Biochemist: The target is a DUF6878 domain-containing protein from Alphaproteobacteria.

Its sequence: MTKLVEAPIATRTAPRGEAPSLMLAAICAIAAHHGIRTITVAYDGYGDEGQIETVTLQGEPDEETQLVPEIAMPDTPCTSWAVPYQGDASEVETTFARAIDDLGYEMLAQKHDGWENGEGAFGELVVDVIGRKATLEHSVRFIETESHTHEWEG

The starting 68-residue minibinder: QDFDLSKQVPIPEEFQPPAANSEGEVLGAYIIKKKDLPSFLEKLEENGLAADPYSYRGKYLVFVFKKQ

Here is the predicted structure of the unmutated complex.
Amino acid sequence: MTKLVEAPIATRTAPRGEAPSLMLAAICAIAAHHGIRTITVAYDGYGDEGQIETVTLQGEPDEETQLVPEIAMPDTPCTSWAVPYQGDASEVETTFARAIDDLGYEMLAQKHDGWENGEGAFGELVVDVIGRKATLEHSVRFIETESHTHEWEG
Amino acid sequence: QDFDLSKQVPIPEEFQPPAANSEGEVLGAYIIKKKDLPSFLEKLEENGLAADPYSYRGKYLVFVFKKQ
Repeated sequence: MTKLVEAPIATRTAPRGEAPSLMLAAICAIAAHHGIRTITVAYDGYGDEGQIETVTLQGEPDEETQLVPEIAMPDTPCTSWAVPYQGDASEVETTFARAIDDLGYEMLAQKHDGWENGEGAFGELVVDVIGRKATLEHSVRFIETESHTHEWEG
Repeated sequence: QDFDLSKQVPIPEEFQPPAANSEGEVLGAYIIKKKDLPSFLEKLEENGLAADPYSYRGKYLVFVFKKQ
């Protein structure tokens, strides 16, 4: 009697283009419950390597001091989406921290695929938790050459 | 020339393949840079292997298994 009753678990799917919005909604719901107001995801990439460098969680600013408290990453489940190379995204459960990483990489992929190549790019994804809005502040690096000619005569 | 399965990575605990791809034994998982994925998939096909790649930390987590 060790066999579990296995009905197929219905995995919710969505067009992959909808994955960032779905991730954002799930993250904001969990974040709001934990008093988080702003999520900042900083990233940097070049030379075909790219990663999220930091994730900062901030609460409501103090009215008198203007100090913004930093909130520790909650150890809690959060819905995210597995995004295949081709095809629909599938709903999965993961950790809140991982869901934020998924959001950052997926939003970058949709707007700036290849951001890590060559001279690369850097920036921040800023999530307004109550407004349920994400703003991507993205900077692309490039090389510019300035030439000078100097002569000497003896 | 030879495909090298020794470079596999453990499947992350929080990530499971979709049930629709449980068509046989998963031989392993690999983390592949985005730009390298097309050539990696071509190499798998040359060796009679199927793949199920997913976005993962700015790269692809690629589950590899035998074709049916």

Where do they meet?

Structural biologist: The binder's second strand pairs with the target backbone at Val83 and Tyr85. Around that stretch, the target offers acidic Asp48 and Glu49 and a helix bearing Arg98 and Tyr105. All structures and binding changes here are computed, not measured.

Biochemist: Does mutating the binder's Lys35 to Asp, Pro53 to Ile and Tyr54 to Phe tighten its hold?

Structural biologist: Seemingly not; its predicted grip loosens, and no reliable pose emerges. Lys35, in helix 2, has a salt bridge to target Asp48, which aspartate might repel. The two strand mutations, facing the target's Ala82 to Tyr85 stretch, could also contribute.

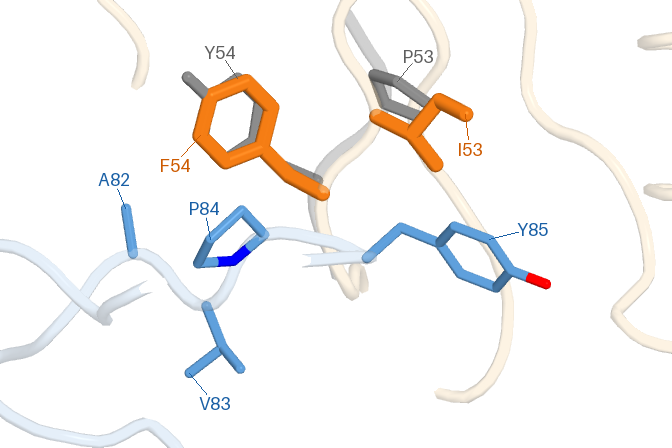
Binder Tyr54 to Phe and Pro53 to Ile near target Ala82 through Tyr85, with old side chains gray, new ones orange and target residues blue. These views use one predicted model apiece and draw its polar contacts as dashes; the text follows the consensus of the predictions, so the two can differ.

Biochemist: Back on the starting design, is the effect of Glu14 to Ser, Leu37 to Arg and Arg57 to His positive, negative or null?

Structural biologist: Strongly negative for predicted affinity. Originally, Glu14 lies against target Arg98, Leu37 meets target Tyr85, and Arg57 pairs with target Asp101. All could be disturbed, but without a dependable pose the cause stays open.

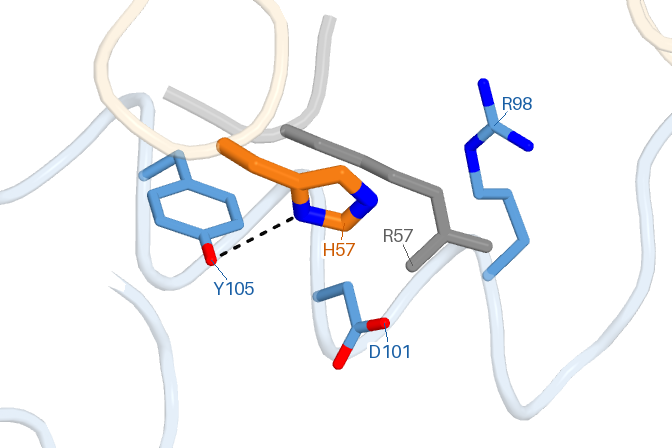
Binder Arg57 to His beside target Arg98, Asp101 and Tyr105.

Biochemist: Would you expect Leu41 to Phe, Lys43 to Phe and Tyr60 to Trp to help engagement?

Structural biologist: Yes, they are predicted to help, making this the best design so far. In strand 3, the larger Trp60 ring keeps target Tyr85 and reaches Pro84 beside it. Position 41 still meets that tyrosine, while 43 has no lasting contact. Binder Ser55 also gains a hydrogen bond to target Glu106. No mutation can take sole credit.

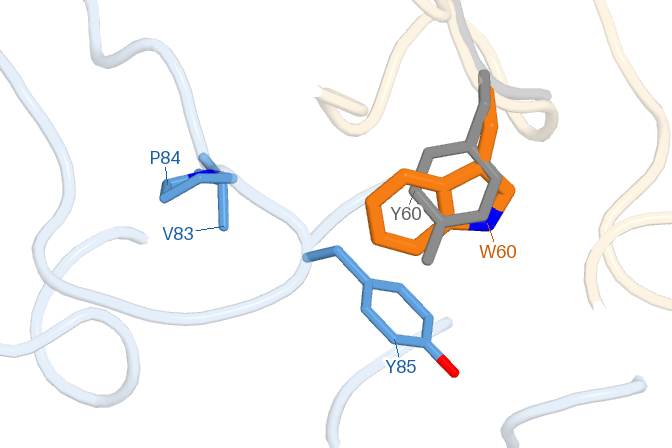
Binder Tyr60 to Trp beside target Val83, Pro84 and Tyr85.

Biochemist: Building on that, describe the change from Arg57 to Phe.

Structural biologist: Predicted affinity falls sharply, leaving no trustworthy pose. This loop arginine sits close to the target's like-charged Arg98, but forms a salt bridge with its Asp101 and leans on its Tyr105. A rigid ring cannot pair with the acid and may fit poorly.

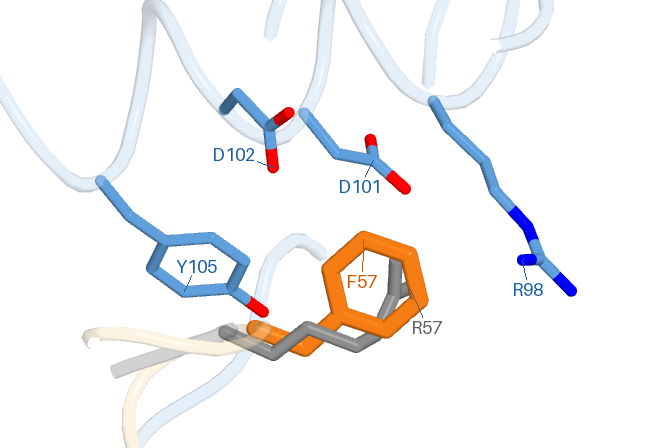
Binder Arg57 to Phe among target Arg98, Asp101, Asp102 and Tyr105.

Biochemist: Does a design with Glu42 to Lys, Pro53 to Ala and Phe65 to Arg hold on more tightly?

Structural biologist: Seemingly not; its modelled grip stays similar, so it is not kept. Positions 42 and 65 make no persistent target contact. Ala53 loses proline's packing against target Tyr85 but retains the backbone hydrogen bond, which may matter more.

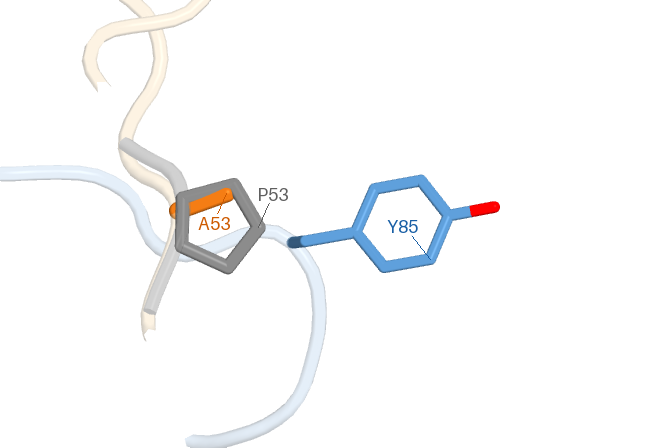
Binder Pro53 to Ala next to target Tyr85.

Biochemist: Are Glu14 to Gln, Phe41 to Leu and Arg57 to Gln together positive, negative or null?

Structural biologist: Positive for predicted affinity, and this becomes the best design so far. In helix 1, position 14 trades a salt bridge with target Arg98 for hydrogen bonds to target Thr94 and Asp102. Gln57 gives up the bridge to target Asp101 but removes a positive charge near that same arginine. Either trade might explain the gain, despite lost contacts with target Asp113 and Pro84. The restored Leu41 still meets target Tyr85.

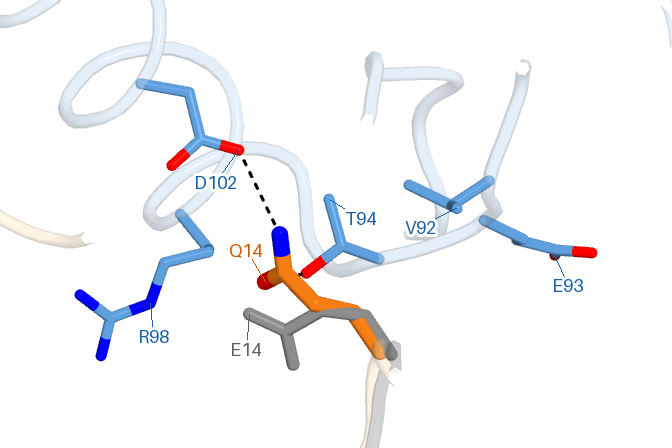
Binder Glu14 to Gln near target Thr94, Arg98 and Asp102.

Biochemist: Would you expect adding Pro18 to Val to help?

Structural biologist: Yes, predicted binding improves, and the mutation is carried forward. Proline has no stable target contact, whereas valine grazes target Ala82, Ser90 and Val92. Such light contact may not be the whole explanation; replacing proline could also steady helix 1.

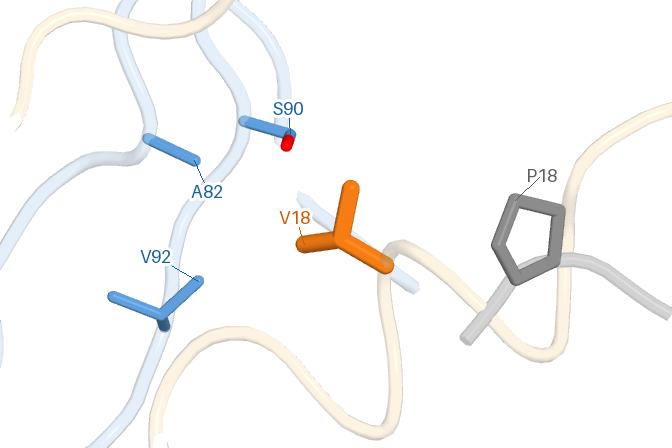
Binder Pro18 to Val near target Ala82, Ser90 and Val92, with the old binder laid onto the new pose.

Biochemist: Describe what follows from Phe15 to Tyr, Tyr54 to Val and Ser55 to Ile.

Structural biologist: Predicted affinity falls steeply, and the binder cannot be placed reliably. Beforehand, Phe15 touches target Ala82, Tyr54 spans target Ala82 through Pro84, and Ser55 hydrogen-bonds to target Glu106. Valine offers less surface and isoleucine lacks a hydroxyl, so the strand may fit worse, though the mutations cannot be separated.

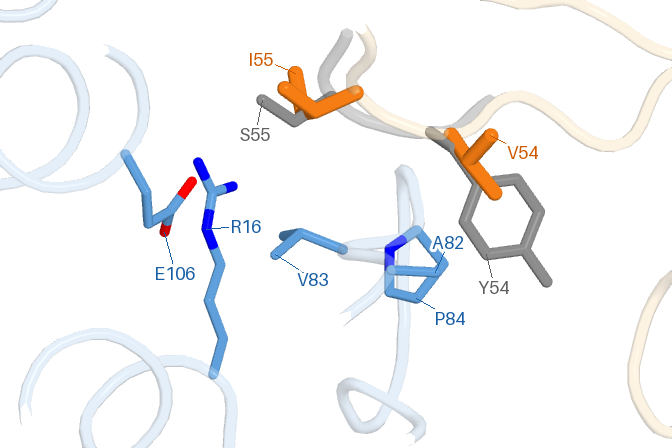
Binder Tyr54 to Val and Ser55 to Ile near target Ala82, Val83, Pro84 and Glu106.

Biochemist: Do Phe15 to Gln, Leu37 to Ile and Pro53 to Ile give a tighter hold?

Structural biologist: Seemingly not; the computed grip loosens greatly. Both isoleucines preserve contact with target Tyr85, but Gln15 lets go of target Ala82, and neighboring binder Gln14 loses its bond to target Asp102. The phenyl ring may help seat helix 1.

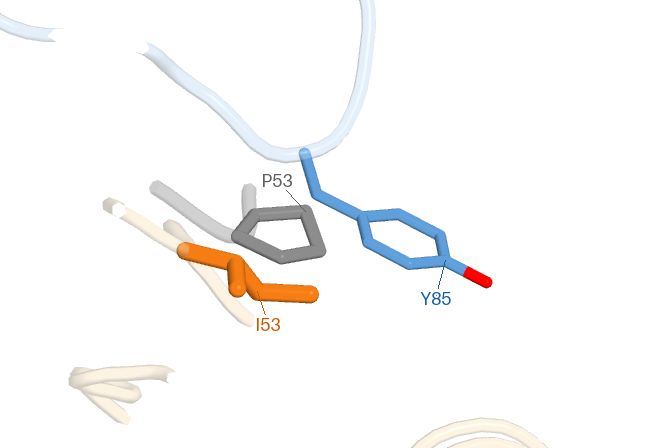
Binder Pro53 to Ile beside target Tyr85.

Biochemist: Is Gln14 to Phe alone positive, negative or null?

Structural biologist: Negative, by prediction. Phenylalanine still rests against target Thr94 but cannot make glutamine's hydrogen bonds to that residue and target Asp102. Packing alone seems a poor substitute at this polar patch.

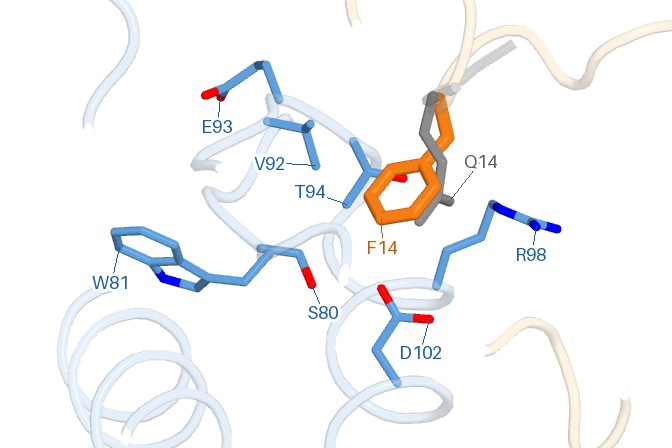
Binder Gln14 to Phe near target Thr94, Arg98 and Asp102.

Biochemist: Would you expect Gln57 to Met to help the binder engage?

Structural biologist: No, modelled engagement seems unaffected, so glutamine stays. In the best design so far it lies against target Tyr105, while methionine leans on target Arg98. Both are flexible and neutral, suggesting that this position can do without a salt bridge.

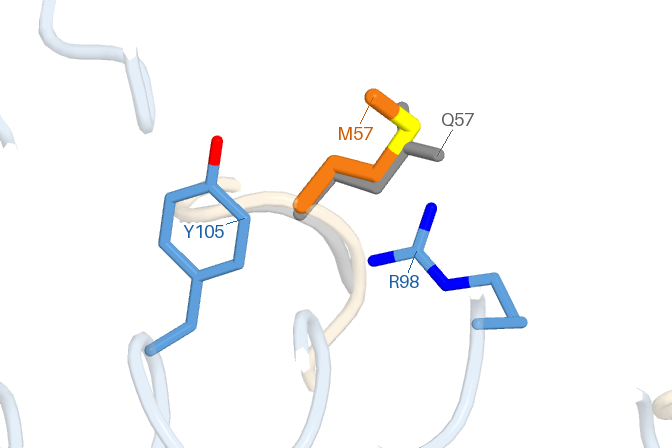
Binder Gln57 to Met beside target Arg98 and Tyr105.

Biochemist: How does affinity change with Gln14 to Tyr, Val18 to Phe and Leu37 to Tyr?

Structural biologist: Predicted affinity falls a long way. Yet Tyr14 keeps a hydrogen bond to target Asp102, Phe18 settles against target Ala82, Ser90 and Val92, and Tyr37 still meets target Tyr85. The bond to target Thr94 disappears, however, and binder Phe15 and Tyr54 lose target Ala82 and Val83, respectively. The added bulk may displace useful neighbors.

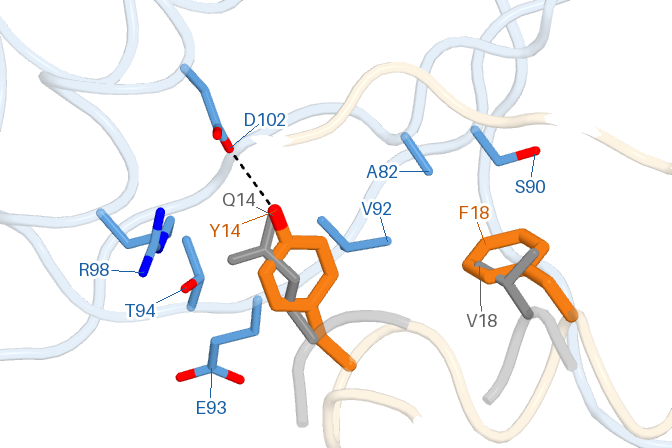
Binder Gln14 to Tyr and Val18 to Phe near target Ala82, Ser90, Val92, Thr94 and Asp102.

Biochemist: Does the Trp60 to Glu variant hold on more tightly?

Structural biologist: Seemingly not; its predicted grip is far looser. Tryptophan lies against target Tyr85, which glutamate scarcely reaches, and binder Ser55 loses its bond to target Glu106. A smaller, charged side chain probably cannot replace that broad aromatic surface.

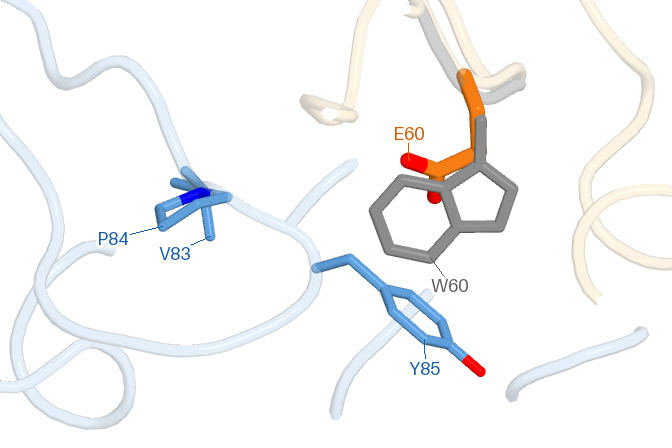
Binder Trp60 to Glu beside target Val83, Pro84 and Tyr85.

Biochemist: Is the effect of Phe15 to Gln, Lys33 to Leu and Lys35 to Ala positive, negative or null?

Structural biologist: Strongly negative in the predictions. The replaced lysines' salt bridges to target Glu49 and Asp48 vanish, as does binder Lys59's bridge to target Glu49. That suggests charge pairing matters, but Gln15, which only skims target Ala82, may share the blame.

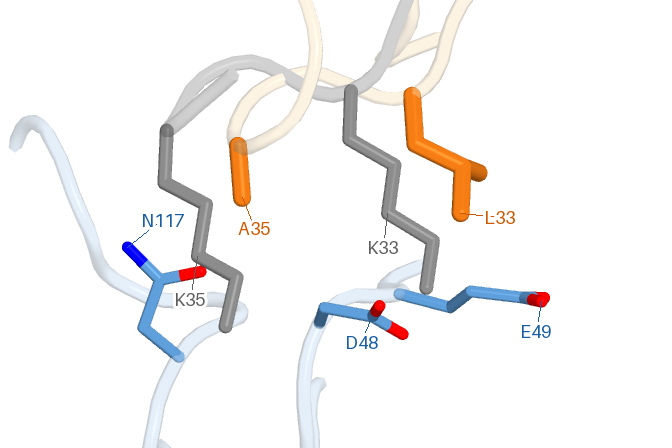
Binder Lys33 to Leu and Lys35 to Ala near target Asp48, Glu49 and Asn117.

Biochemist: Would you expect Gln14 to Asn, Lys35 to Ile and Gly58 to Ser to help?

Structural biologist: No, they are expected to hinder engagement. The shorter Asn14 loses the hydrogen bonds to target Thr94 and Asp102, and binder positions 35 and 33 lose their salt bridges. Ser58, in a loop, gains a hydrogen bond to the target's Gly50 backbone, apparently too little to compensate.

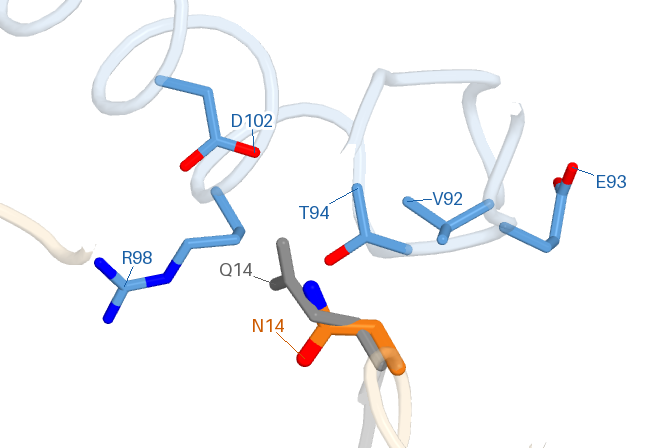
Binder Gln14 to Asn near target Thr94, Arg98 and Asp102.

Biochemist: Describe the change resulting from Tyr54 to Ile.

Structural biologist: Predicted affinity falls. Isoleucine keeps contact with target Ala82 and Pro84 but misses Val83 between them. Although it generally suits strands, it seems to cover this stretch less well than tyrosine's ring.

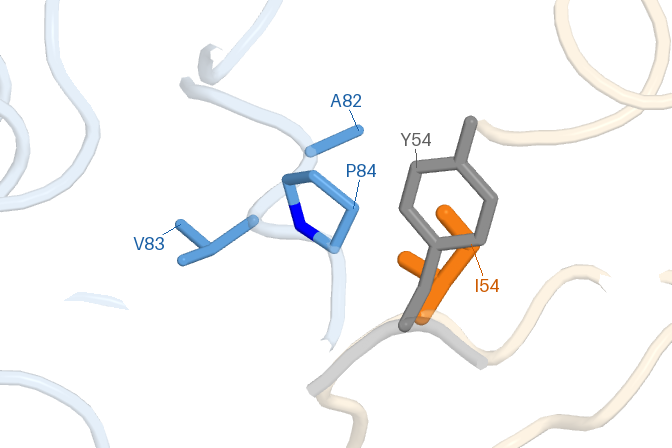
Binder Tyr54 to Ile beside target Ala82, Val83 and Pro84.

Biochemist: Which design comes out best overall?

Structural biologist: The one completed by Pro18 to Val, which also carries Glu14 to Gln, Lys43 to Phe, Arg57 to Gln and Tyr60 to Trp. It is predicted to bind far better than the starting design, with a confidently modelled interface.

Its sequence: QDFDLSKQVPIPEQFQPVAANSEGEVLGAYIIKKKDLPSFLEFLEENGLAADPYSYQGKWLVFVFKKQ

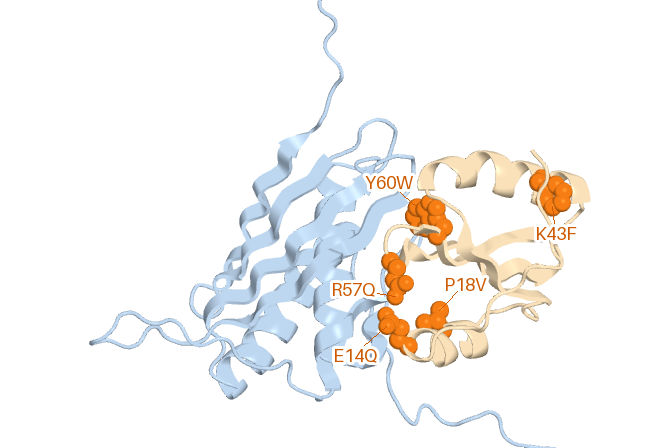
The final complex, with the target pale blue, the binder pale orange and side chains that differ from the start as orange spheres.

Biochemist: So what does this target want from a binder?

Structural biologist: The predictions favor a strand whose positions 53 and 55 pair with the backbone of target Tyr85 and Val83, with tyrosine at 54 for coverage and Ser55 reaching target Glu106. Hydrophobic Leu37, Leu41 and Trp60 gather around target Tyr85, while lysines at 33, 35 and 59 complement target Asp48 and Glu49. In the binder's first helix, they favor glutamine at 14 for hydrogen bonds, phenylalanine at 15 against target Ala82, and a modest valine at 18. Binder position 57 suits a flexible glutamine or methionine.

They argue against phenylalanine at binder positions 14 or 57, isoleucine at 54 and glutamate at 60. Removing the interface lysines or crowding helix 1 with extra rings also looks unfavorable, though that evidence comes from combined mutations.